The starting design was an antibody Fv modelled against a DUF7660 domain-containing protein from Actinomycetota. Its light chain (LC) lay across a largely hydrophobic patch on the target's helices and reached the N-terminus, while its heavy chain (HC) met an exposed loop and the C-terminal end.

Target sequence: MNMIESARRVTDRESLVEFVREMRDDLNSGDGSWENPTLERFLDALAAWCSESSAAEVVAPSWTLVAEMLGAASLYE

Starting design: VH: EVQLVESGGGLVQPGGSLRLSCAASGFTFSSYAMSWVRQAPGKGLEWVSVISISGYTNYADSVKGRFTISRHNSKNTLYLQMNSLRAEDTAVYYCARGLSRRAVWGQGTTVTVSS VL: DIVMTQSPSFLSASVGDRVTITCRASQGILDGFLAWYQQKPGKAPKLLIYAASRLQSGVPSRFSGSGSGTEFTLTISSLQPEDFATYYCQQLGSYGILTFGQGTKLEIK

This is the structural model for those sequences.
């Protein structure tokens, strides 16, 4: 799946749920481009992304920003 | 110290083949995506191919069907098999580890495709 | 596919000058996947800035990056003799594709 483009289409709670389920299916297909396919690596990448990306420096994230954080965590090192 | 060392470059005729190697040391090779990036003489950087930790591969359109990226994790080695070479494939080929902040580059190996 | 376009492609400047190089993406990208590289003749590219604005370890503080969405800048606040090089922006897209700008050659005036 195109992780970043799919994340950007998320605008509400329902579309976030759909996106996260698509992420799971993409991971389970075994032929995706995930850099961080284990829970430990994914959580580490999520923390690093939120710490290092200036877009994450907000008081309250939008649904779109949450999806972008999750999508980026699959790839960010 | 993290190091990437490319080898296998040389002079080859159009239509010929070469296999590039990239020897990795100083890190857990199997834990990183690896890429090839090339640079033609006097030109900019051009992405060629990537291989993920799960073995997913992707290629620039200009090399798709002619080049094959692969890795041998127990040998800490990345490969690029180049077939049906053309003059426009003439470049320095860099091996690169990782993405974003953890990126590391080798010093490159030169491929010249000429009659 | 995302196209990264740098401006200017060529820049002539003097030691001590403030220099700004712009990178424009054909569509919005995440700032966390935007990097700047310096390359000197015969050498591999060297990472300067990652995540659009984060300074890589060992890089002088005269280098800074900013931007989001489709427009990003690299700034050198006071140009030094060792800063004459070619500069590239680079982004990471989905599917592991790296996209580079065409480069900006910075030369001594």
């Amino acid at each position: 799946m195109n992780m970043i483009e799919s994340a950007r289409r998320v605008t509400d709670r329902e579309s976030l749920v759909e996106f996260v389920r698509e992420m799971r299916d993409d991971l389970n297909s075994g032929d995706g481009s995930w850099e961080n396919p284990t829970l430990e690596r994914f959580l580490d990448a999520l923390a690093a992304w939120c710490s290092e990306s200036s877009a994450a420096e907000v008081v309250a994230p939008s649904w779109t920003l949450v999806a972008e954080m999750l999508g980026a965590a699959s790839l960010y090192e | 110290e993290v190091q990437l060392v490319e080898s296998g470059g040389g002079l080859v005729q159009p239509g010929g083949s070469l296999r590039l190697s990239c020897a990795a040391s100083g890190f857990t090779f199997s834990s990183y995506a690896m890429s090839w990036v090339r640079q033609a003489p006097g030109k900019g950087l051009e992405w060629v191919s990537v291989i993920s930790i799960s073995g997913y591969t992707n290629y620039a359109d200009s090399v798709k069907g002619r080049f094959t990226i692969s890795r041998h994790n127990s040998k800490n080695t990345l490969y690029l098999q180049m077939n049906s070479l053309r003059a426009e494939d003439t470049a320095v080929y860099y091996c690169a580890r990782g993405l974003s902040r953890r990126a590391v580059w080798g010093q490159g190996t030169t491929v010249t495709v000429s009659s | 596919d995302i196209v990264m376009t740098q401006s200017p492609s060529f820049l002539s400047a003097s030691v001590g000058d403030r220099v700004t190089i712009t990178c424009r993406a054909s569509q919005g990208i995440l700032d966390g996947f935007l990097a700047w590289y310096q390359q000197k003749p015969g050498k591999a590219p060297k990472l300067l800035i990652y995540a659009a604005s984060r300074l890589q370890s060992g890089v002088p503080s005269r280098f800074s990056g900013s931007g989001s969405g489709t427009e990003f800048t690299l700034t050198i606040s006071s140009l030094q003799p060792e800063d004459f090089a070619t500069y590239y922006c680079q982004q990471l897209g989905s599917y592991g594709i790296l996209t580079f700008g065409q480069g900006t050659k910075l030369e001594i005036k």

All structures and binding effects here were computed, and none has been tested experimentally. Numbering is sequential along each chain. Binder residues carry an HC or LC prefix, and unprefixed residues belong to the target.

LC L30 and LC F33 rested against I4 and W49, while LC S94 and LC Y95 held the target's first few residues. HC Y56 covered the loop from D31 to S33. Salt bridges joined HC R101 to E52 and LC R54 to E57. This design was the first running best.

## Trial 1: LC G32D

The LC G32D variant was predicted to leave the binder far less able to bind the target. The CDR-L1 glycine had only grazed W49, S53 and Y76, and the variant could not be placed reliably. Aspartate may have been hard to accommodate beside those aromatic rings, or the loop may have needed glycine's backbone freedom.

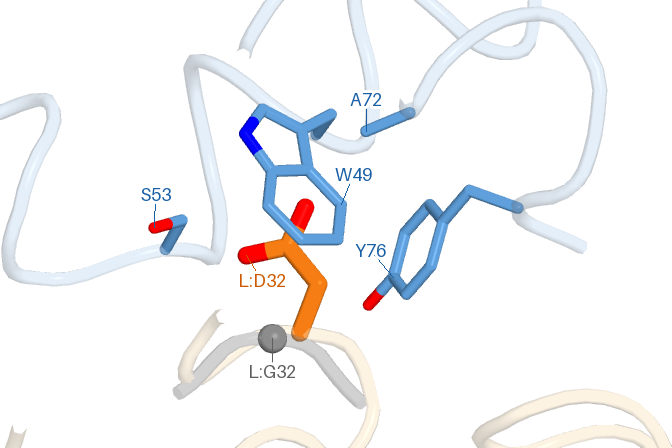
LC G32D laid onto the earlier pose, with the old residue in gray, the new side chain in orange and target W49, S53, A72 and Y76 in blue. These views use one predicted model apiece and draw its polar contacts as dashes; the discussion ignores those that don't recur across predictions.

## Trial 2: HC S31Y

Following HC S31Y, the binder was expected to bind much less tightly. This CDR-H1 serine had hydrogen-bonded to R41 through its backbone. Tyrosine has the same backbone groups, so the side chain probably mattered in its own right, although no dependable pose emerged to show how.

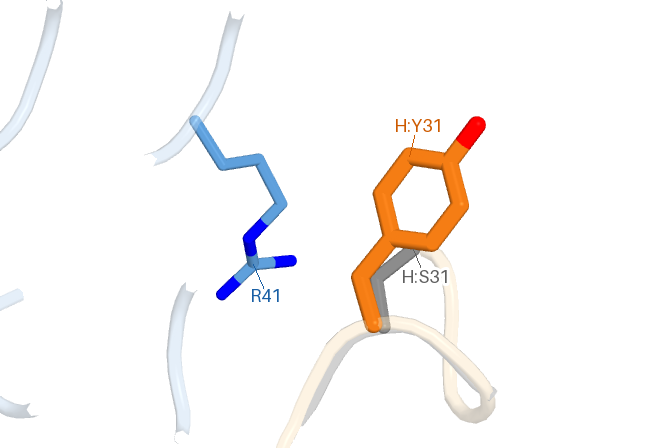
HC S31Y superimposed on the earlier pose, with target R41.

## Trial 3: LC A51I

With LC A51I, the modelled interaction was strongly disfavoured. The CDR-L2 alanine had sat just within reach of E52 and Y76, and the isoleucine variant's placement was uncertain. A lightly touching residue does not necessarily have space around it, and a branched side chain may have crowded this spot.

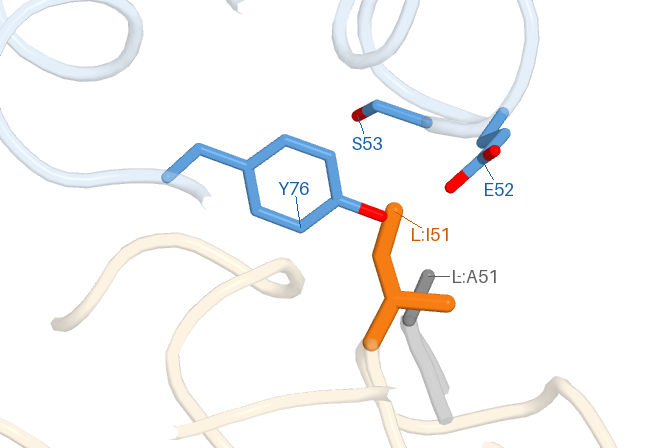
LC A51I with target E52, S53 and Y76.

## Trial 4: LC F33V

By prediction, LC F33V left the binder binding far less tightly. The CDR-L1 phenylalanine had nestled among I4, W49, A72, L75 and Y76, and without it the model found no convincing arrangement. Valine is also hydrophobic, but it was probably too short to cover the surface that the ring had spanned.

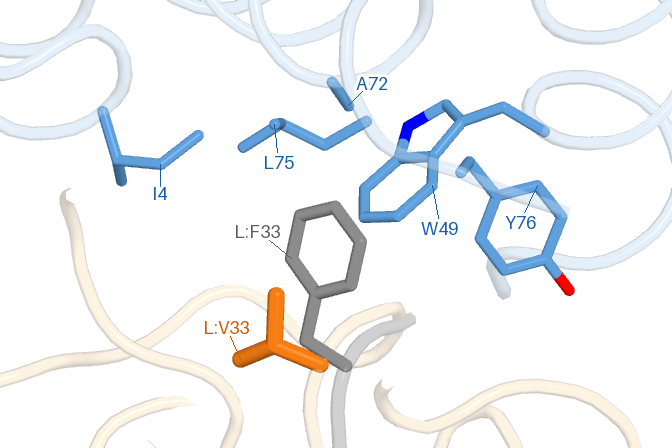
LC F33V overlaid on the earlier pose, with target I4, W49, A72, L75 and Y76.

## Trial 5: LC S94R

The model suggested that LC S94R left recognition of the target about the same. The CDR-L3 serine had lain against N2, hydrogen-bonding to it and to the backbone of M3 and I4. Arginine instead bonded to the backbone of M1 and formed a salt bridge with D26.

Nearby, LC Y95 moved from M1 to S33. HC L99 gained contact with E35, and HC R101 took over from HC S100 against Y76. The gains and losses apparently cancelled, and the replacement was not kept.

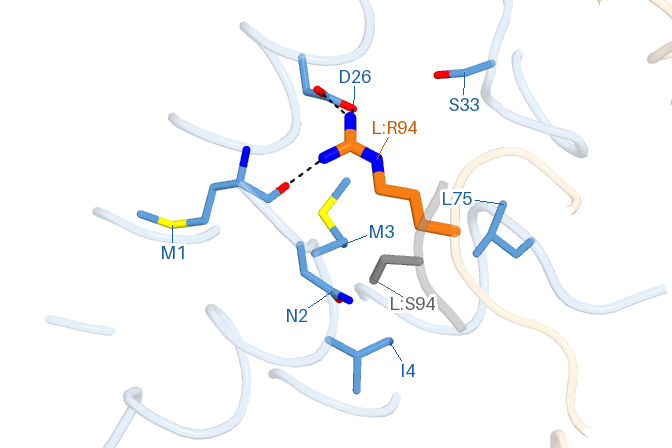
LC S94R with target M1 to I4, D26, S33 and L75.

## Trial 6: LC L30F

The LC L30F variant was predicted to be less able to bind. Leucine had fitted against I4, W49 and E68, whereas phenylalanine gave no trustworthy pose. Both are nonpolar, so the likely difficulty was shape: a flat, rigid ring cannot always stand in for a branched chain.

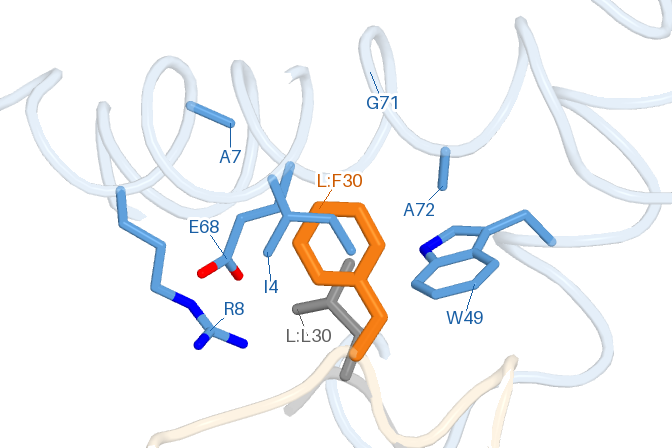
LC L30F with target residues including I4, R8, W49, E68 and A72.

## Trial 7: LC I29V

Following LC I29V, the binder was expected to bind more tightly, and this variant became the running best. Isoleucine had made a backbone hydrogen bond to R8, which valine only brushed. Elsewhere, HC R101 gained contact with Y76, and LC D31 settled against S53 while losing a hydrogen bond to S54.

Valine's own contacts did not explain the gain. Trimming one carbon may have let CDR-L1 seat its other residues more comfortably.

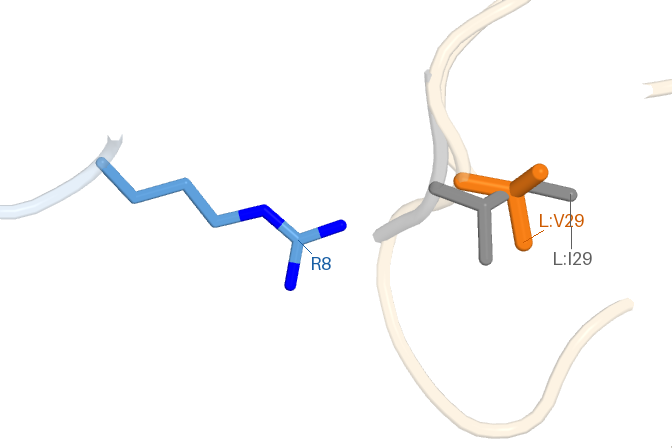
LC I29V with target R8.

## Trial 8: LC Y95G

With LC Y95G, the computed interaction was disfavoured. Tyrosine had covered M1 and N2 and hydrogen-bonded to their backbone, while glycine merely skimmed S33. LC F33 and LC S94 also lost contacts with I4. Removing the ring and making the loop more flexible probably loosened the hold on the target's N-terminus.

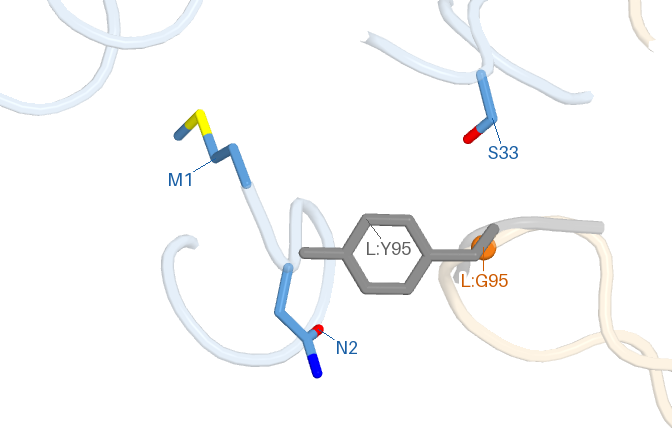
LC Y95G with target M1, N2 and S33.

## Trial 9: HC Y56L

In the model, HC Y56L left the binder binding less tightly. The CDR-H2 tyrosine had stretched across target D31, G32 and S33, but leucine missed S33. A broad ring may suit this stretch, where small residues leave the backbone exposed.

Farther away, HC R101 lost Y76, the salt bridge from LC R54 to E57 broke, and LC D31 traded a hydrogen bond to the A55 backbone for one to S54.

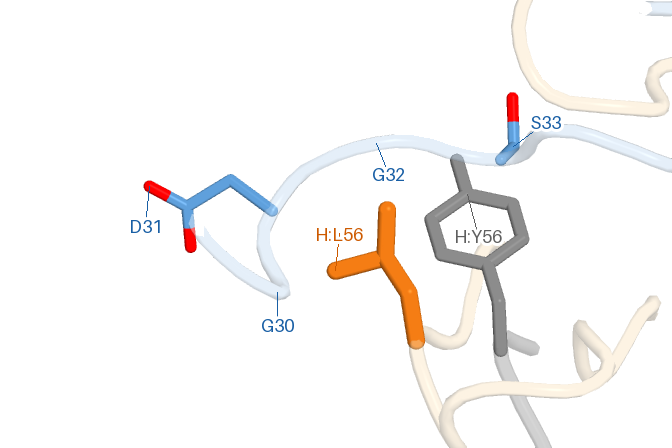
HC Y56L with target G30, D31, G32 and S33.

## Trial 10: LC Y50P

The model suggested that LC Y50P severely hindered recognition. This framework tyrosine had leaned on E52, and the proline variant had no well-defined pose. Proline removes the aromatic surface and restricts the backbone, so it may also have distorted the approach to CDR-L2.

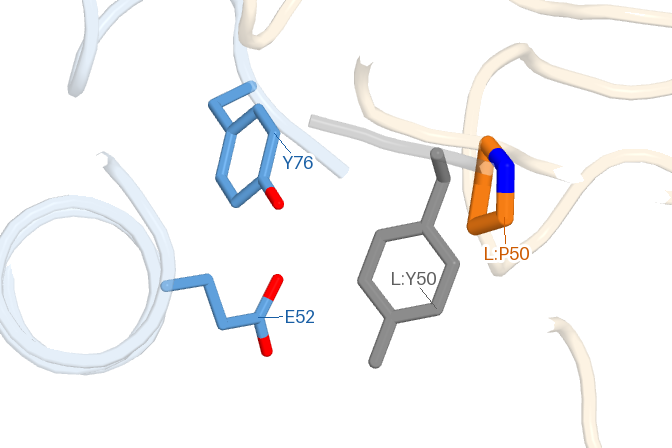
LC Y50P with target E52 and Y76.

## Trial 11: LC L92D

The LC L92D variant was predicted to be far less able to bind. Leucine had made only glancing contact with I4, and the variant could not be positioned with confidence. So little contact hardly accounted for the drop. The leucine may have supported the binder's own loops, a job poorly suited to a charged side chain.

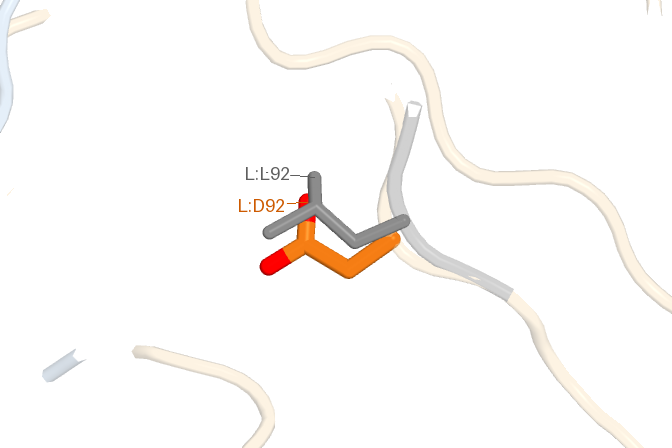
LC L92D laid onto the earlier pose, with no target residue near enough to draw.

## Trial 12: LC L30F

Following LC L30F, this time in the design carrying LC I29V, the binder was expected to bind much less tightly. Phenylalanine kept leucine's contacts with I4 and E68 and reached A72, but lost W49. LC F33 also came away from I4, suggesting that the ring fitted this patch poorly and disturbed its neighbours.

LC D31 regained its hydrogen bond to S54 but no longer rested on S53, and HC S100 lost a bond to the E77 backbone.

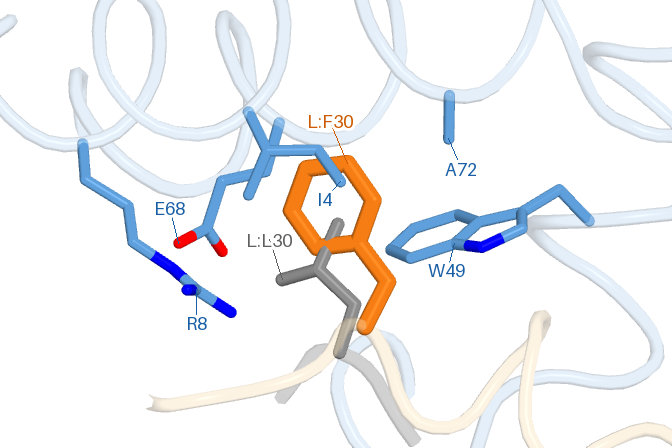
LC L30F with target I4, R8, W49, E68 and A72.

## Trial 13: LC A51R

With LC A51R, the modelled interaction was heavily disfavoured. In the running best, alanine sat directly against E52. Arginine might seem a natural partner for that glutamate, yet it yielded no reliable pose. Together with the isoleucine result, this pointed to a shortage of room that a complementary charge could not overcome.

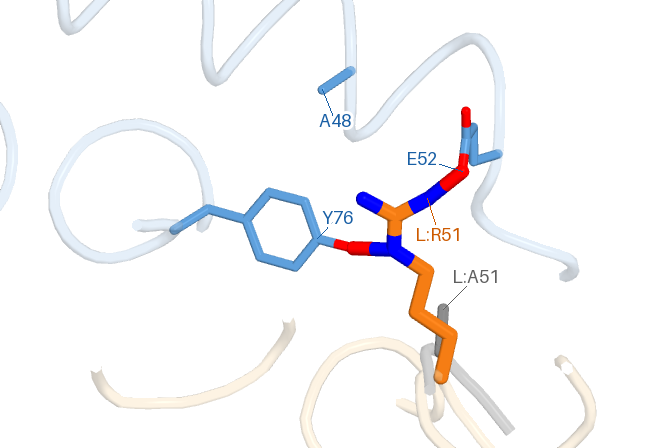
LC A51R with target A48, E52 and Y76.

## Trial 14: HC S54T

By prediction, HC S54T left the binder binding less tightly. The CDR-H2 serine had touched G32, whereas threonine met P37, and HC S100 lost its hydrogen bond to the E77 backbone. The added methyl group may have shifted how the heavy chain sat along the target's loop.

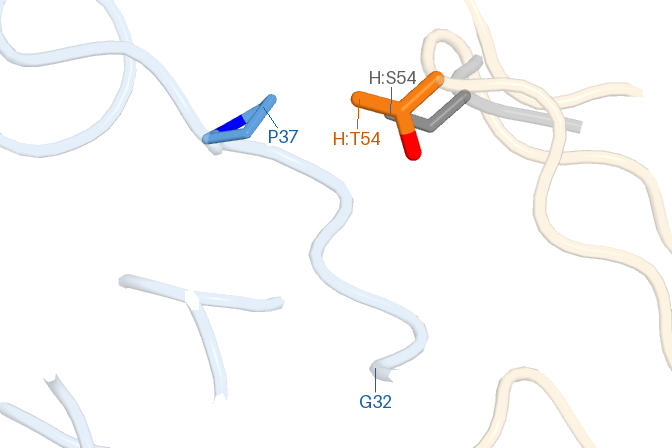
HC S54T with target G32 and P37.

## Trial 15: HC S31G

The model suggested that HC S31G hindered recognition. Glycine preserved the backbone hydrogen bond to R41, so the contacts offered no explanation. Serine's small polar side chain may have helped organize CDR-H1 in a way that neither glycine nor tyrosine could.

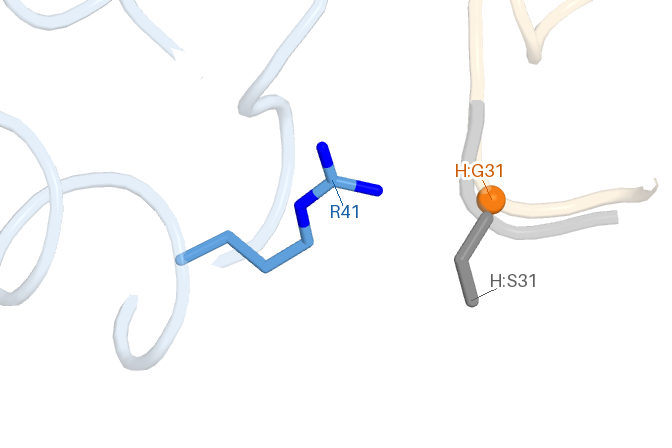
HC S31G with target R41.

## Trial 16: LC G96N

The LC G96N variant was predicted to be far better able to bind, and it became the running best. The CDR-L3 glycine had made no lasting contact with the target, while asparagine hydrogen-bonded to the backbone of S33. An amide is a good partner for exposed backbone, and this one probably helped secure a loop that the heavy chain already held.

Along that loop, HC I53 gained a backbone hydrogen bond to E35, and HC A33 switched from bonding with E35 to resting against it. LC Y95 gave up its bond to the M1 backbone.

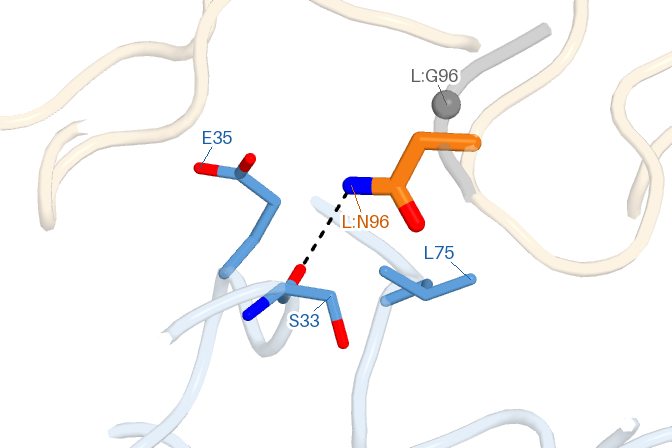
LC G96N with target S33, E35 and L75.

## Trial 17: HC S31A

Following HC S31A, the binder was expected to bind much less tightly. The backbone bond to R41 again survived, but distant contacts disappeared: LC D31 against S53, and the hydrogen bonds from LC S53 to target S54 and from LC S94 to the M3 backbone. How the effect travelled was unclear, though all three replacements here suggested a specific preference for serine.

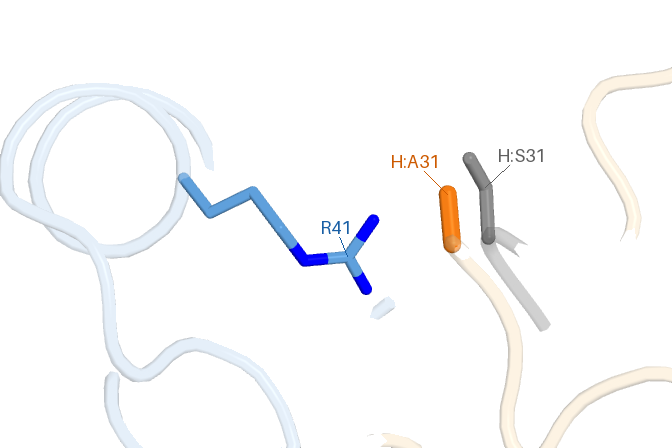
HC S31A with target R41.

## Trial 18: LC S94N

With LC S94N, the computed interaction was strongly disfavoured. Asparagine kept serine's contacts with N2, M3 and I4 and added packing against I4, while LC Y95 lost its hydrogen bond to the N2 backbone. That loss may have contributed, but the contacts did not fully explain so large a drop. Nor did size alone, since the bigger arginine had been tolerated in the starting design.

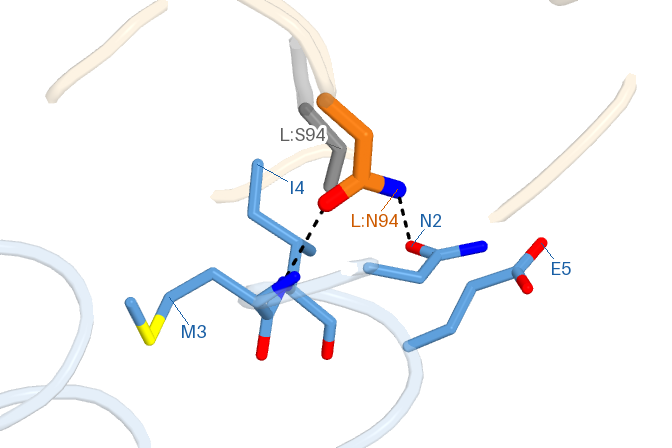
LC S94N with target N2, M3, I4 and E5.

## The final design and what this target wants

The overall best carried LC I29V + LC G96N. It had a confidently modelled interface and was predicted to bind far better than the starting design.

Final design: VH: EVQLVESGGGLVQPGGSLRLSCAASGFTFSSYAMSWVRQAPGKGLEWVSVISISGYTNYADSVKGRFTISRHNSKNTLYLQMNSLRAEDTAVYYCARGLSRRAVWGQGTTVTVSS VL: DIVMTQSPSFLSASVGDRVTITCRASQGVLDGFLAWYQQKPGKAPKLLIYAASRLQSGVPSRFSGSGSGTEFTLTISSLQPEDFATYYCQQLGSYNILTFGQGTKLEIK

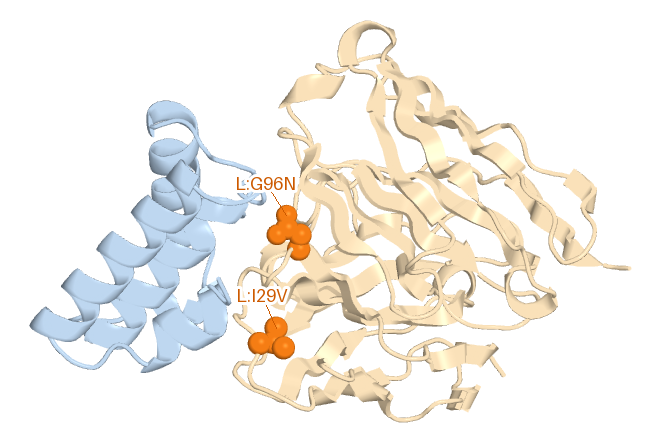
The whole final complex, with the target in pale blue, the binder in pale orange and the side chains from LC I29V + LC G96N as orange spheres.

On the hydrophobic patch around W49, the predictions favoured an aromatic ring at LC 33 and leucine at LC 30, with valine at LC 29 and glycine at LC 32 alongside. Along the target loop from D31 to P37, they favoured tyrosine at HC 56, serine at HC 54 and, notably, an asparagine at LC 96 that could hydrogen-bond to the backbone. The N-terminus was held by serine at LC 94, where arginine did about as well, and tyrosine at LC 95. HC R101 and LC R54 supplied positive charges for E52 and E57, although neither was ever replaced.

The predictions argued against shrinking the interface aromatics, enlarging LC A51, replacing HC S31, or introducing phenylalanine at LC 30, asparagine at LC 94, proline at LC 50 or aspartate at LC 32 or LC 92. Overall, they favoured keeping the existing fit, trimming lightly beside it and adding a polar contact where target backbone lay within reach.